A tryptophan on a β-strand is the most distinctive residue of the site considered here, on the bacterial UPF0250 protein Alvin_2866. Around it lie hydrophobic and basic side chains from the strands and loops, together with one face of a helix. The binder is a nanobody of 115 residues. No binding measurements enter this account, and every structure and effect described is a prediction.

The target sequence is: MSDQTETLMTFPCRFAVKAMGPAGRGLEAVVVEIVSRHAEGVDETAISVRESRGGKWIAVTLTFEAHSKPQLDAIYQELSAHELVAWAL

The starting nanobody is: EVQLVESGGGLVQTGDSLRLSCAASGSTDGIELTAWFRQAPGKQRELVARVTKYDMTYYADFAKVRFTISRDTAKQTVYLQMSSLRPEDTAVYYCAVVKDDDEYWGQGTQVTVSS

Computed backbone of the complex, before any changes:
Amino acid sequence: MSDQTETLMTFPCRFAVKAMGPAGRGLEAVVVEIVSRHAEGVDETAISVRESRGGKWIAVTLTFEAHSKPQLDAIYQELSAHELVAWAL
Amino acid sequence: EVQLVESGGGLVQTGDSLRLSCAASGSTDGIELTAWFRQAPGKQRELVARVTKYDMTYYADFAKVRFTISRDTAKQTVYLQMSSLRPEDTAVYYCAVVKDDDEYWGQGTQVTVSS
């Protein structure tokens, strides 16, 4: 994994992961599935969707309880690798 | 609007180091993420590294050991430090940001690594 600096976050904490990608392609389900592989008790109703101002993307945000930086790194790695994810934030 | 200007590219030799800069100007409040991509001739554009406004970084596998992304918020600049360069690193390197769920791109800077 990357040479990331130690985060200043205190775990556990509520964390909002965001993925941007095309509408109508199931991005919402992809985000839930990826996060659920790395976190327990993910509440799929804690998802929100916004359309970008330019209209090119939707932004899918899923809030969950994060327990470590390696957990977050793994989620971002999977999101960044997925073909439907243009941006993982 | 955000304007991005990449600089620092050039012709170097195998084993050299090079630091790319991405200077952001305009409405820079609200930038959530800055990323470097590269595109070699005949290949698809690929992510090199990204850093969020919280300094969380991610690197592609090829970049994990040899490249470092960093931010200087006072200068509104994001850097890509590249070390141990190889001919396969030859590409146009692009800076991109995400702001308000929209993407903005620079024009790119050429890096050429000779044998």

Residues are numbered sequentially along each chain, rather than by an antibody convention. In the starting model, the target's tryptophan, W87, is contacted by binder residues L33, A35, F37, A96, V98, E103 and W105. From CDR2, M56 and Y58 rest against the target's helix. The binder's acidic E32, D101, D102 and E103 form salt bridges among the target's K18, R50, R53 and K56. Each round mutates the best design so far, called the working design, and is judged against it.

The first round introduces L33->F in CDR1, and predicted affinity worsens. The leucine lies against the target's W87 and L89, whereas the phenylalanine variant cannot be placed on the target with confidence. A rigid ring may need more room than this position offers, although there is no reliable model in which to check this.

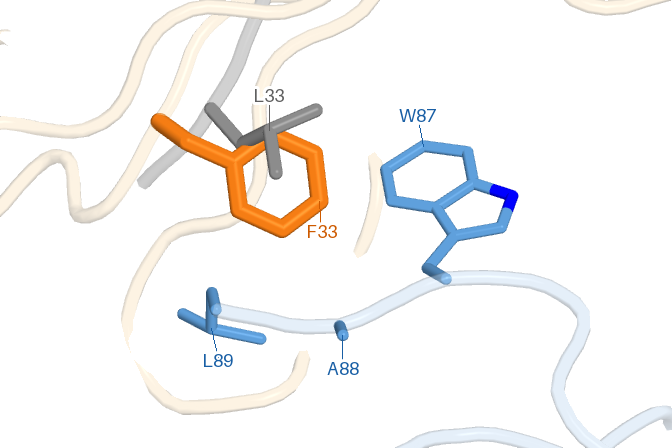
L33->F beside the target's W87, A88 and L89, with the old side chain in gray, the new one in orange and target residues in blue. These views use one predicted model apiece and draw its polar contacts as dashes; the text goes by what most predictions agree on, which may be fewer bonds.

Applied to the starting design, M56->W is predicted to be binding-neutral. The methionine touches the target's F15, L72 and Y76; the tryptophan keeps L72 and Y76 but exchanges F15 for K69. This largely hydrophobic patch appears to accept a bigger side chain without rewarding it, and the methionine stays.

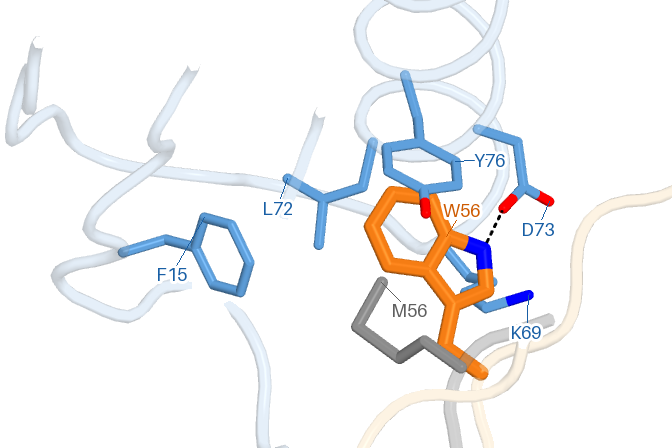
M56->W with the target's F15, K69, L72, D73 and Y76.

The binder bearing Y58->T and D102->Q performs like the working design in the prediction. Threonine keeps the tyrosine's contact with the target's Q77 but not with S80, while the uncharged glutamine gives up the salt bridge to R53 and only grazes that residue and M20. Elsewhere, the binder's R50 gains a hydrogen bond to the target's S80, and M56 leaves F15. Gains and losses may offset each other, and neither mutation is kept.

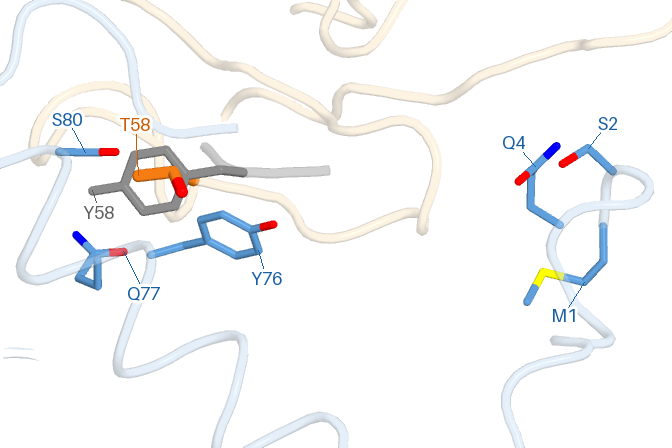
Y58->T with target residues including Y76, Q77 and S80.

The next round pairs T57->L with D101->E, and predicted affinity is maintained. Binder position 57, previously without a stable contact, now brushes the target's Q77. The longer acid at 101 preserves the salt bridges to the target's K18 and R50 and the contact with A59, and also reaches S52. Small rearrangements in CDR2 accompany the pair, which is set aside.

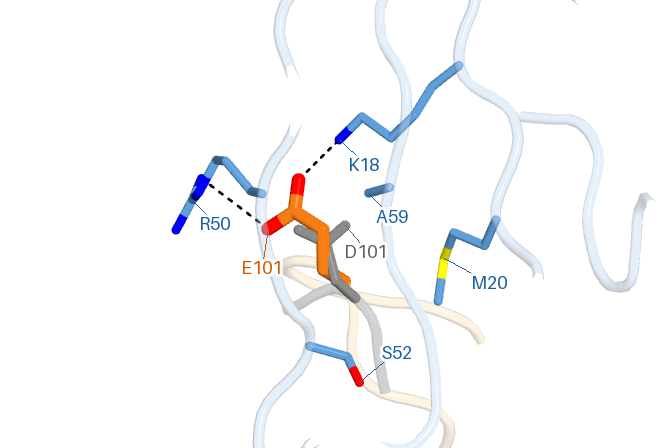
D101->E with the target's K18, M20, R50, S52 and A59.

In the binder's CDR2, R50->K is predicted to favor binding. The arginine makes only glancing contact with the target's S80, A86, W87 and A88, whereas the lysine donates a hydrogen bond to S80. The nanobody also shifts: its T52 meets the target's Y76, Y54 meets M9, and D55 forms a backbone hydrogen bond with K69. In exchange, its A96 and W105 leave W87, and V98 leaves M20. The slimmer lysine plausibly lets CDR2 settle more closely against the target, and this variant becomes the working design.

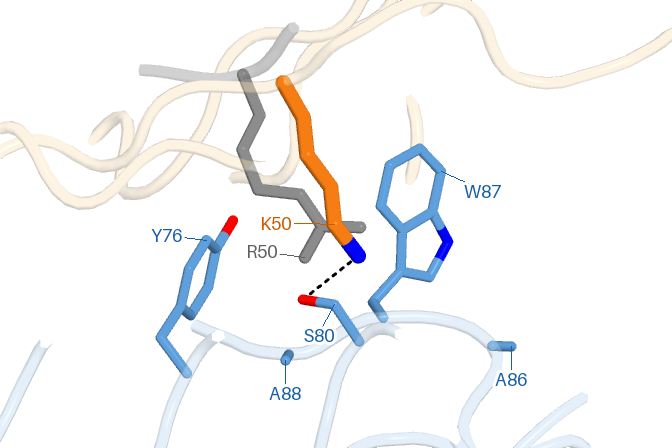
R50->K with the target's Y76, S80, A86, W87 and A88.

A binder carrying D100->S and D102->N is computed to match the new working design. D100 only skims the target's R50, while D102 forms a salt bridge with R53; neither replacement holds a stable contact. The bridge may be worth little, as is common for ion pairs exposed to water. Both aspartates are retained.

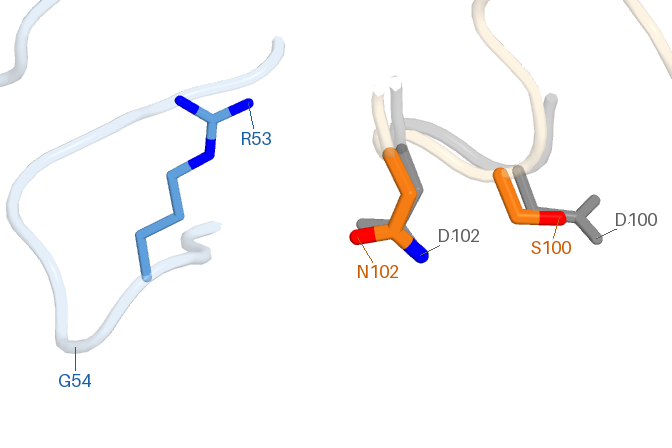
D100->S and D102->N with the target's R53 and G54.

With L33->W, predicted affinity falls sharply. The leucine's contacts with the target's W87 and L89 give way to a complex too uncertain to interpret. Together with the phenylalanine result, this suggests that an aromatic ring crowds the space beside W87.

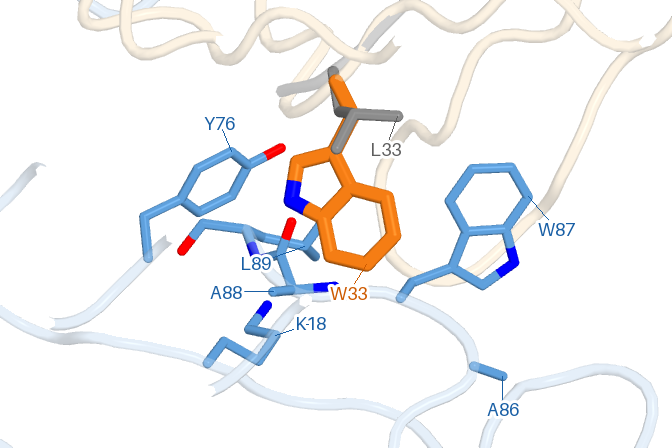
L33->W, with the variant laid onto the earlier design's pose, near target residues including W87, A88 and L89.

Applied to the working design, Y58->S strongly disfavors binding in the model. The tyrosine lies across Q77, S80 and A81 of the target's helix, and serine keeps none of these contacts. The nanobody moves, losing the contact of its T52 with Y76 and the backbone hydrogen bond between its T57 and Q77. The ring therefore seems to steady CDR2 in this arrangement. Threonine was tolerated earlier, but alongside another mutation and before K50 altered the pose.

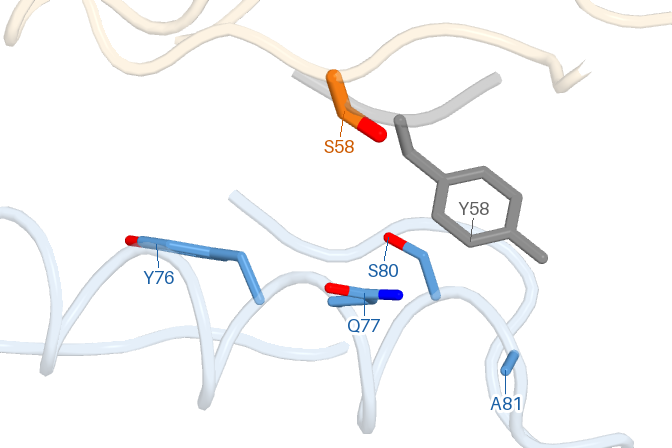
Y58->S with the target's Y76, Q77, S80 and A81.

The binder bearing Y54->D and D102->N is predicted to fall far short of the working design. Y54 rests on the target's M9 and F15, a nonpolar surface ill suited to a short, charged side chain, and the aspartate makes no lasting contact. N102 again lacks the bridge to R53. As the pose shifts, the binder's A35 leaves W87, and its D55 and T57 lose their backbone hydrogen bonds to the helix. Since D102->N was tolerated in another pairing, Y54->D is the likelier cause, though it is not tested alone.

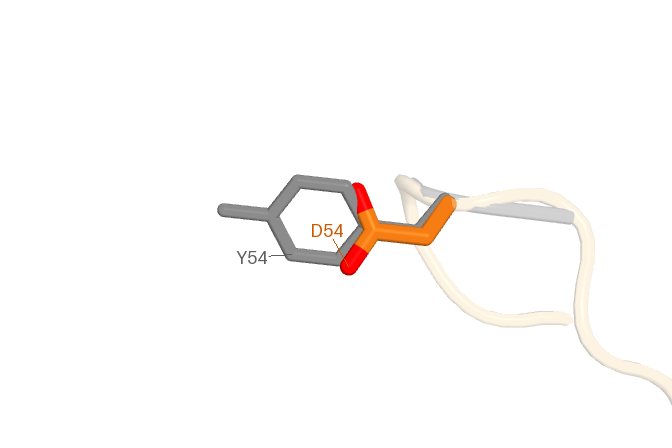
Y54->D, with the old binder laid onto the new pose and no target residue close enough to be drawn.

The following round combines D29->E and L33->S, and predicted affinity improves. Neither acid at 29 has a stable contact with the target. Serine at 33 still touches W87 but no longer L89, while the binder's A96 returns to W87, V98 returns to M20, and K50 packs against S80. A smaller residue at 33 may let its neighbors approach more closely, but the pair does not separate the two effects. Both mutations enter the working design.

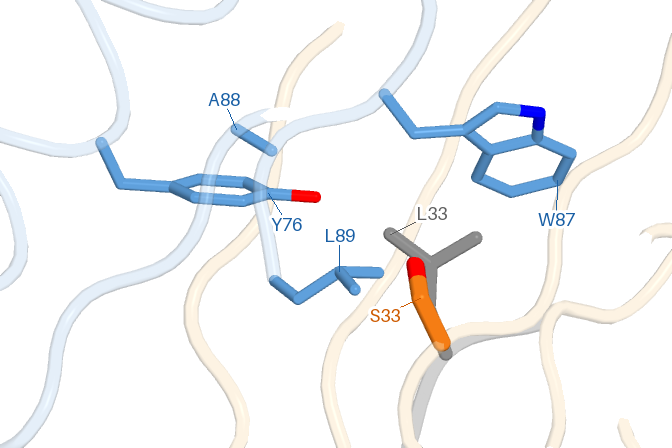
L33->S with the target's Y76, W87, A88 and L89.

Introduced on this background, M56->F is predicted to leave binding essentially unchanged. Phenylalanine keeps the methionine's contacts with the target's L72 and Y76 and adds K69 and D73. However, the binder's K50 turns toward W87, giving up Y76 and its hydrogen bond to S80. Wider coverage in one place seems to be paid for in another, and the mutation is not adopted.

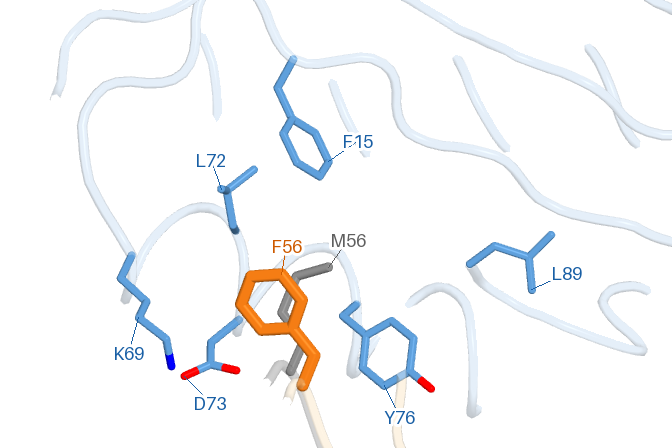
M56->F with target residues including K69, L72, D73 and Y76.

The binder bearing Y104->F in CDR3 performs on a par with the working design in the model. Removing the hydroxyl removes a hydrogen bond to the target's R53, and the phenylalanine has no stable contact of its own. This is a further sign that R53 contributes little. The tyrosine remains.

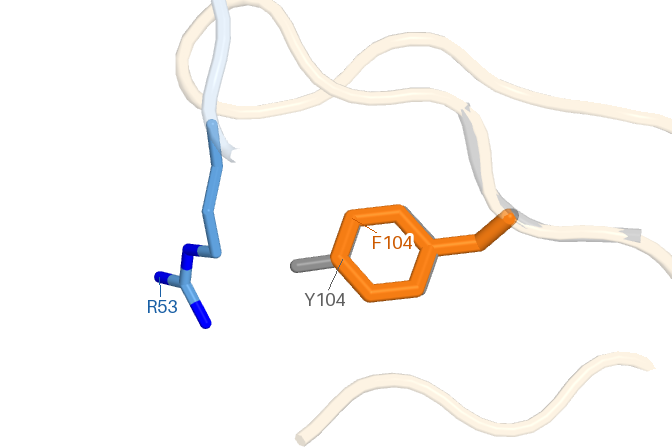
Y104->F with the target's R53.

The next mutation is Y58->A, which lowers predicted affinity. In the working design the tyrosine now spans the target's Y76, Q77, S80 and A81, of which alanine reaches only Y76. A methyl group presumably buries too little of the helix to replace the ring.

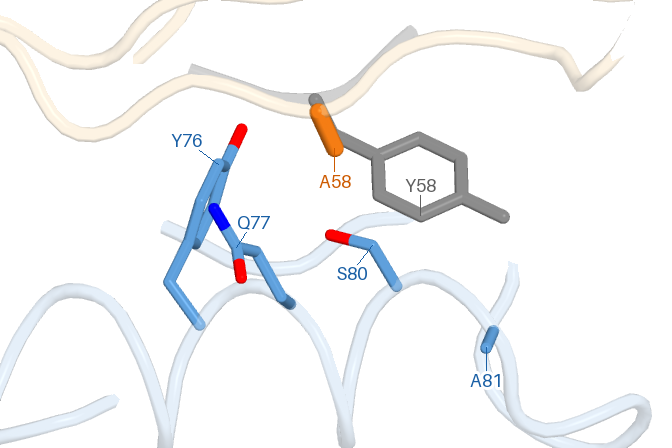
Y58->A with the target's Y76, Q77, S80 and A81.

Applied to the working design, A35->V is predicted to disfavor binding strongly. Both side chains touch the target's W87, but with valine present the binder's S33 loses that residue, and the hydrogen bonds from K50 to S80 and from Y104 to R53 disappear. The likely explanation is a close fit, in which a branched side chain wedges the surfaces apart even while keeping its own contact.

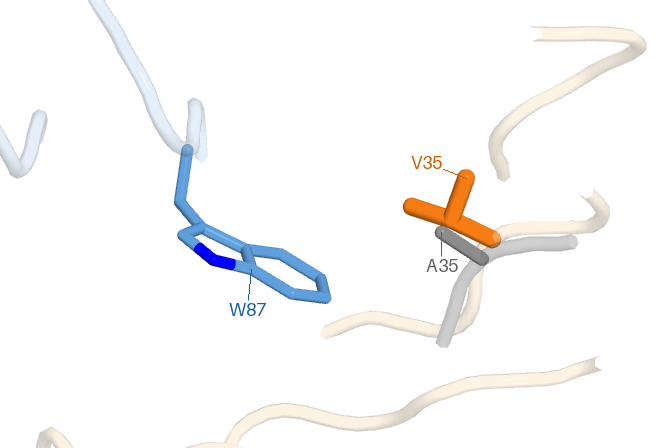
A35->V with the target's W87.

The binder bearing S33->G is predicted to outperform the working design. Serine packs against the target's W87, whereas glycine only grazes W87 and L89. The binder's E103 gains a contact with the target's W57, and its F37 loses one with W87. These changes alone do not explain the gain, but across leucine, phenylalanine, tryptophan, serine and glycine the results suggest that open space is worth more here than direct contact. G33 is carried forward.

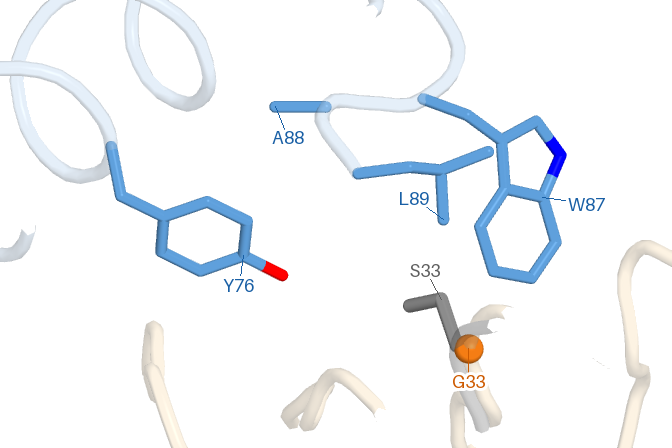
S33->G with the target's Y76, W87, A88 and L89.

Another round joins M56->F with D102->I, and predicted affinity holds steady. Phenylalanine again extends from the target's L72 and Y76 to K69 and D73. Isoleucine cannot reproduce the aspartate's salt bridge with R53 or its hydrogen bond to that residue's backbone. The binder's K50 also leaves Y76, and E103 loses its polar links to the target's K56 and W57. The pair is not retained.

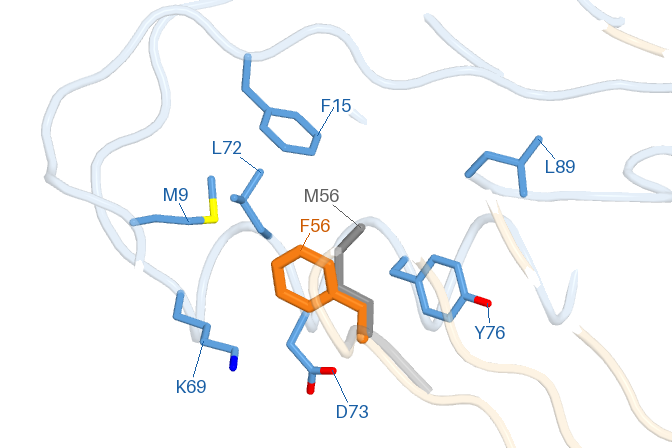
M56->F with target residues including F15, K69, L72, D73 and Y76.

Applied alone to the same working design, M56->F is neutral for predicted binding. The ring makes the same added contacts with the target's K69 and D73, while the binder's K50 trades its packing on Y76 and S80 for a hydrogen bond to the backbone of A86. This implies that no large benefit from phenylalanine was masking a cost of D102->I in the previous round. Methionine is kept.

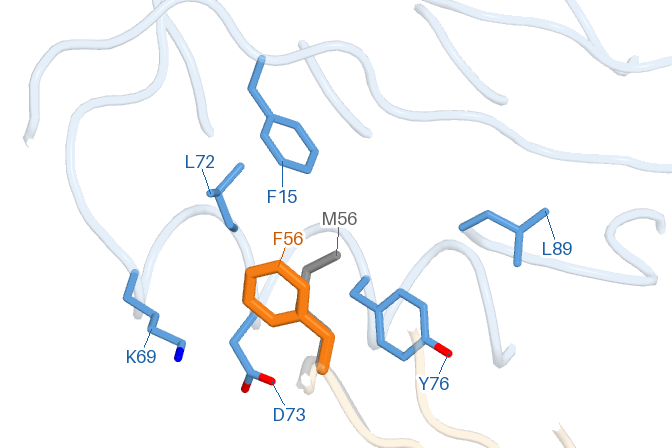
M56->F on its own, with target residues including K69, L72, D73 and Y76.

The binder bearing T34->S is modelled as equivalent to the working design. Either residue makes only marginal contact with the target's W87, so the missing methyl group probably has little part in the interface, although the binder's K50 does lose its contact with Y76. The threonine stays.

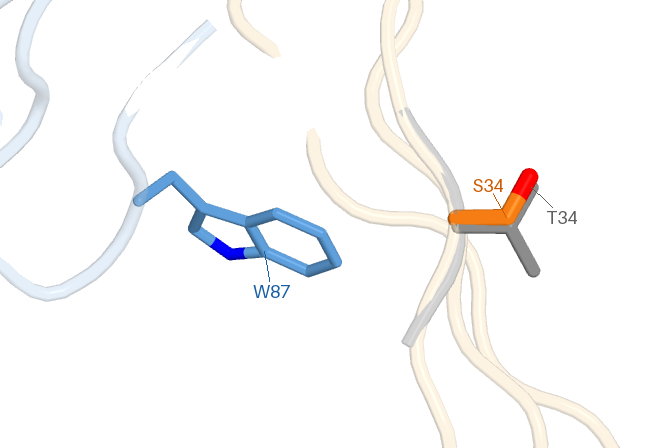
T34->S with the target's W87.

Y58->S is then introduced on the G33 background, and predicted affinity worsens. Of the tyrosine's contacts with the target's Y76, Q77, S80 and A81, serine holds only Y76. The binder's K50 again leaves Y76 and S80 for the backbone of A86. The penalty is smaller than in the earlier serine round, but again suggests that a very short side chain covers too little of the helix.

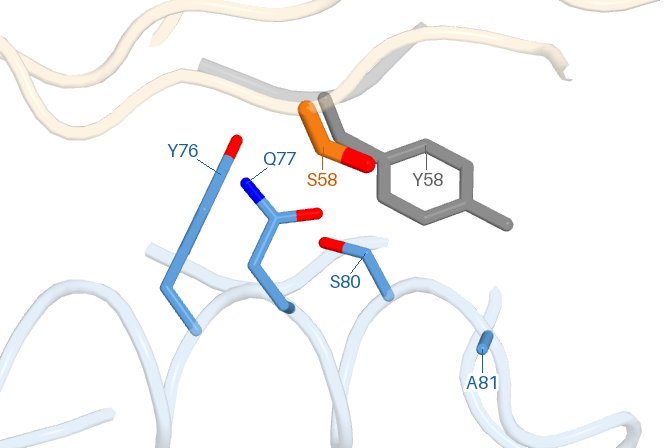
Y58->S on the G33 background, with the target's Y76, Q77, S80 and A81.

The best design overall thus differs from the start by D29->E, L33->G (by way of serine) and R50->K. It is predicted to bind far better than the starting nanobody, and its interface is modelled with confidence.

Its sequence is: EVQLVESGGGLVQTGDSLRLSCAASGSTEGIEGTAWFRQAPGKQRELVAKVTKYDMTYYADFAKVRFTISRDTAKQTVYLQMSSLRPEDTAVYYCAVVKDDDEYWGQGTQVTVSS

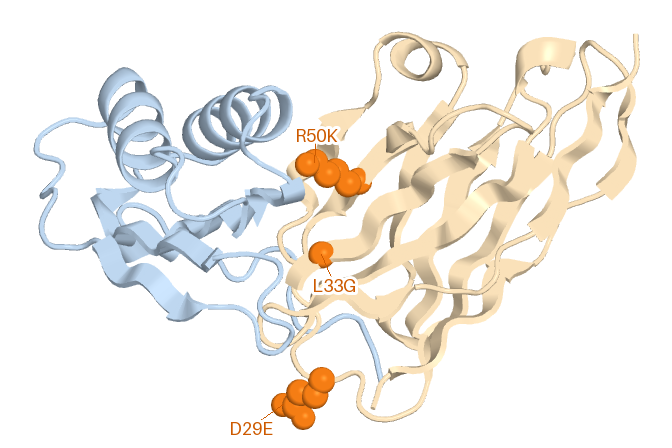
The whole final complex, with the target in pale blue, the binder in pale orange and the side chains that differ from the start as orange spheres.

Taken together, the predictions favor a binder that leaves room for the target's W87 and covers the adjacent helix. Glycine at binder position 33 and alanine at 35 suit the tryptophan best among the residues tried, with A96, V98 and E103 supplying further packing. Along the helix, the models prefer lysine to arginine at 50, near the target's Y76 and S80, and favor tyrosine at 58, stretched from Y76 to A81. Y54, against the target's M9 and F15, also seems worth preserving, although that evidence comes from a double mutation. At 56, methionine, phenylalanine and tryptophan serve about equally against L72 and Y76.

The binder's acidic E32, D101 and E103 complement the target's K18, R50 and K56 in the final model, but their importance is not tested separately. Contacts from binder positions 102 and 104 to R53 appear dispensable. What the predictions disfavor is an aromatic ring at 33, added bulk at 35, serine or alanine at 58 and, probably, an acid at 54.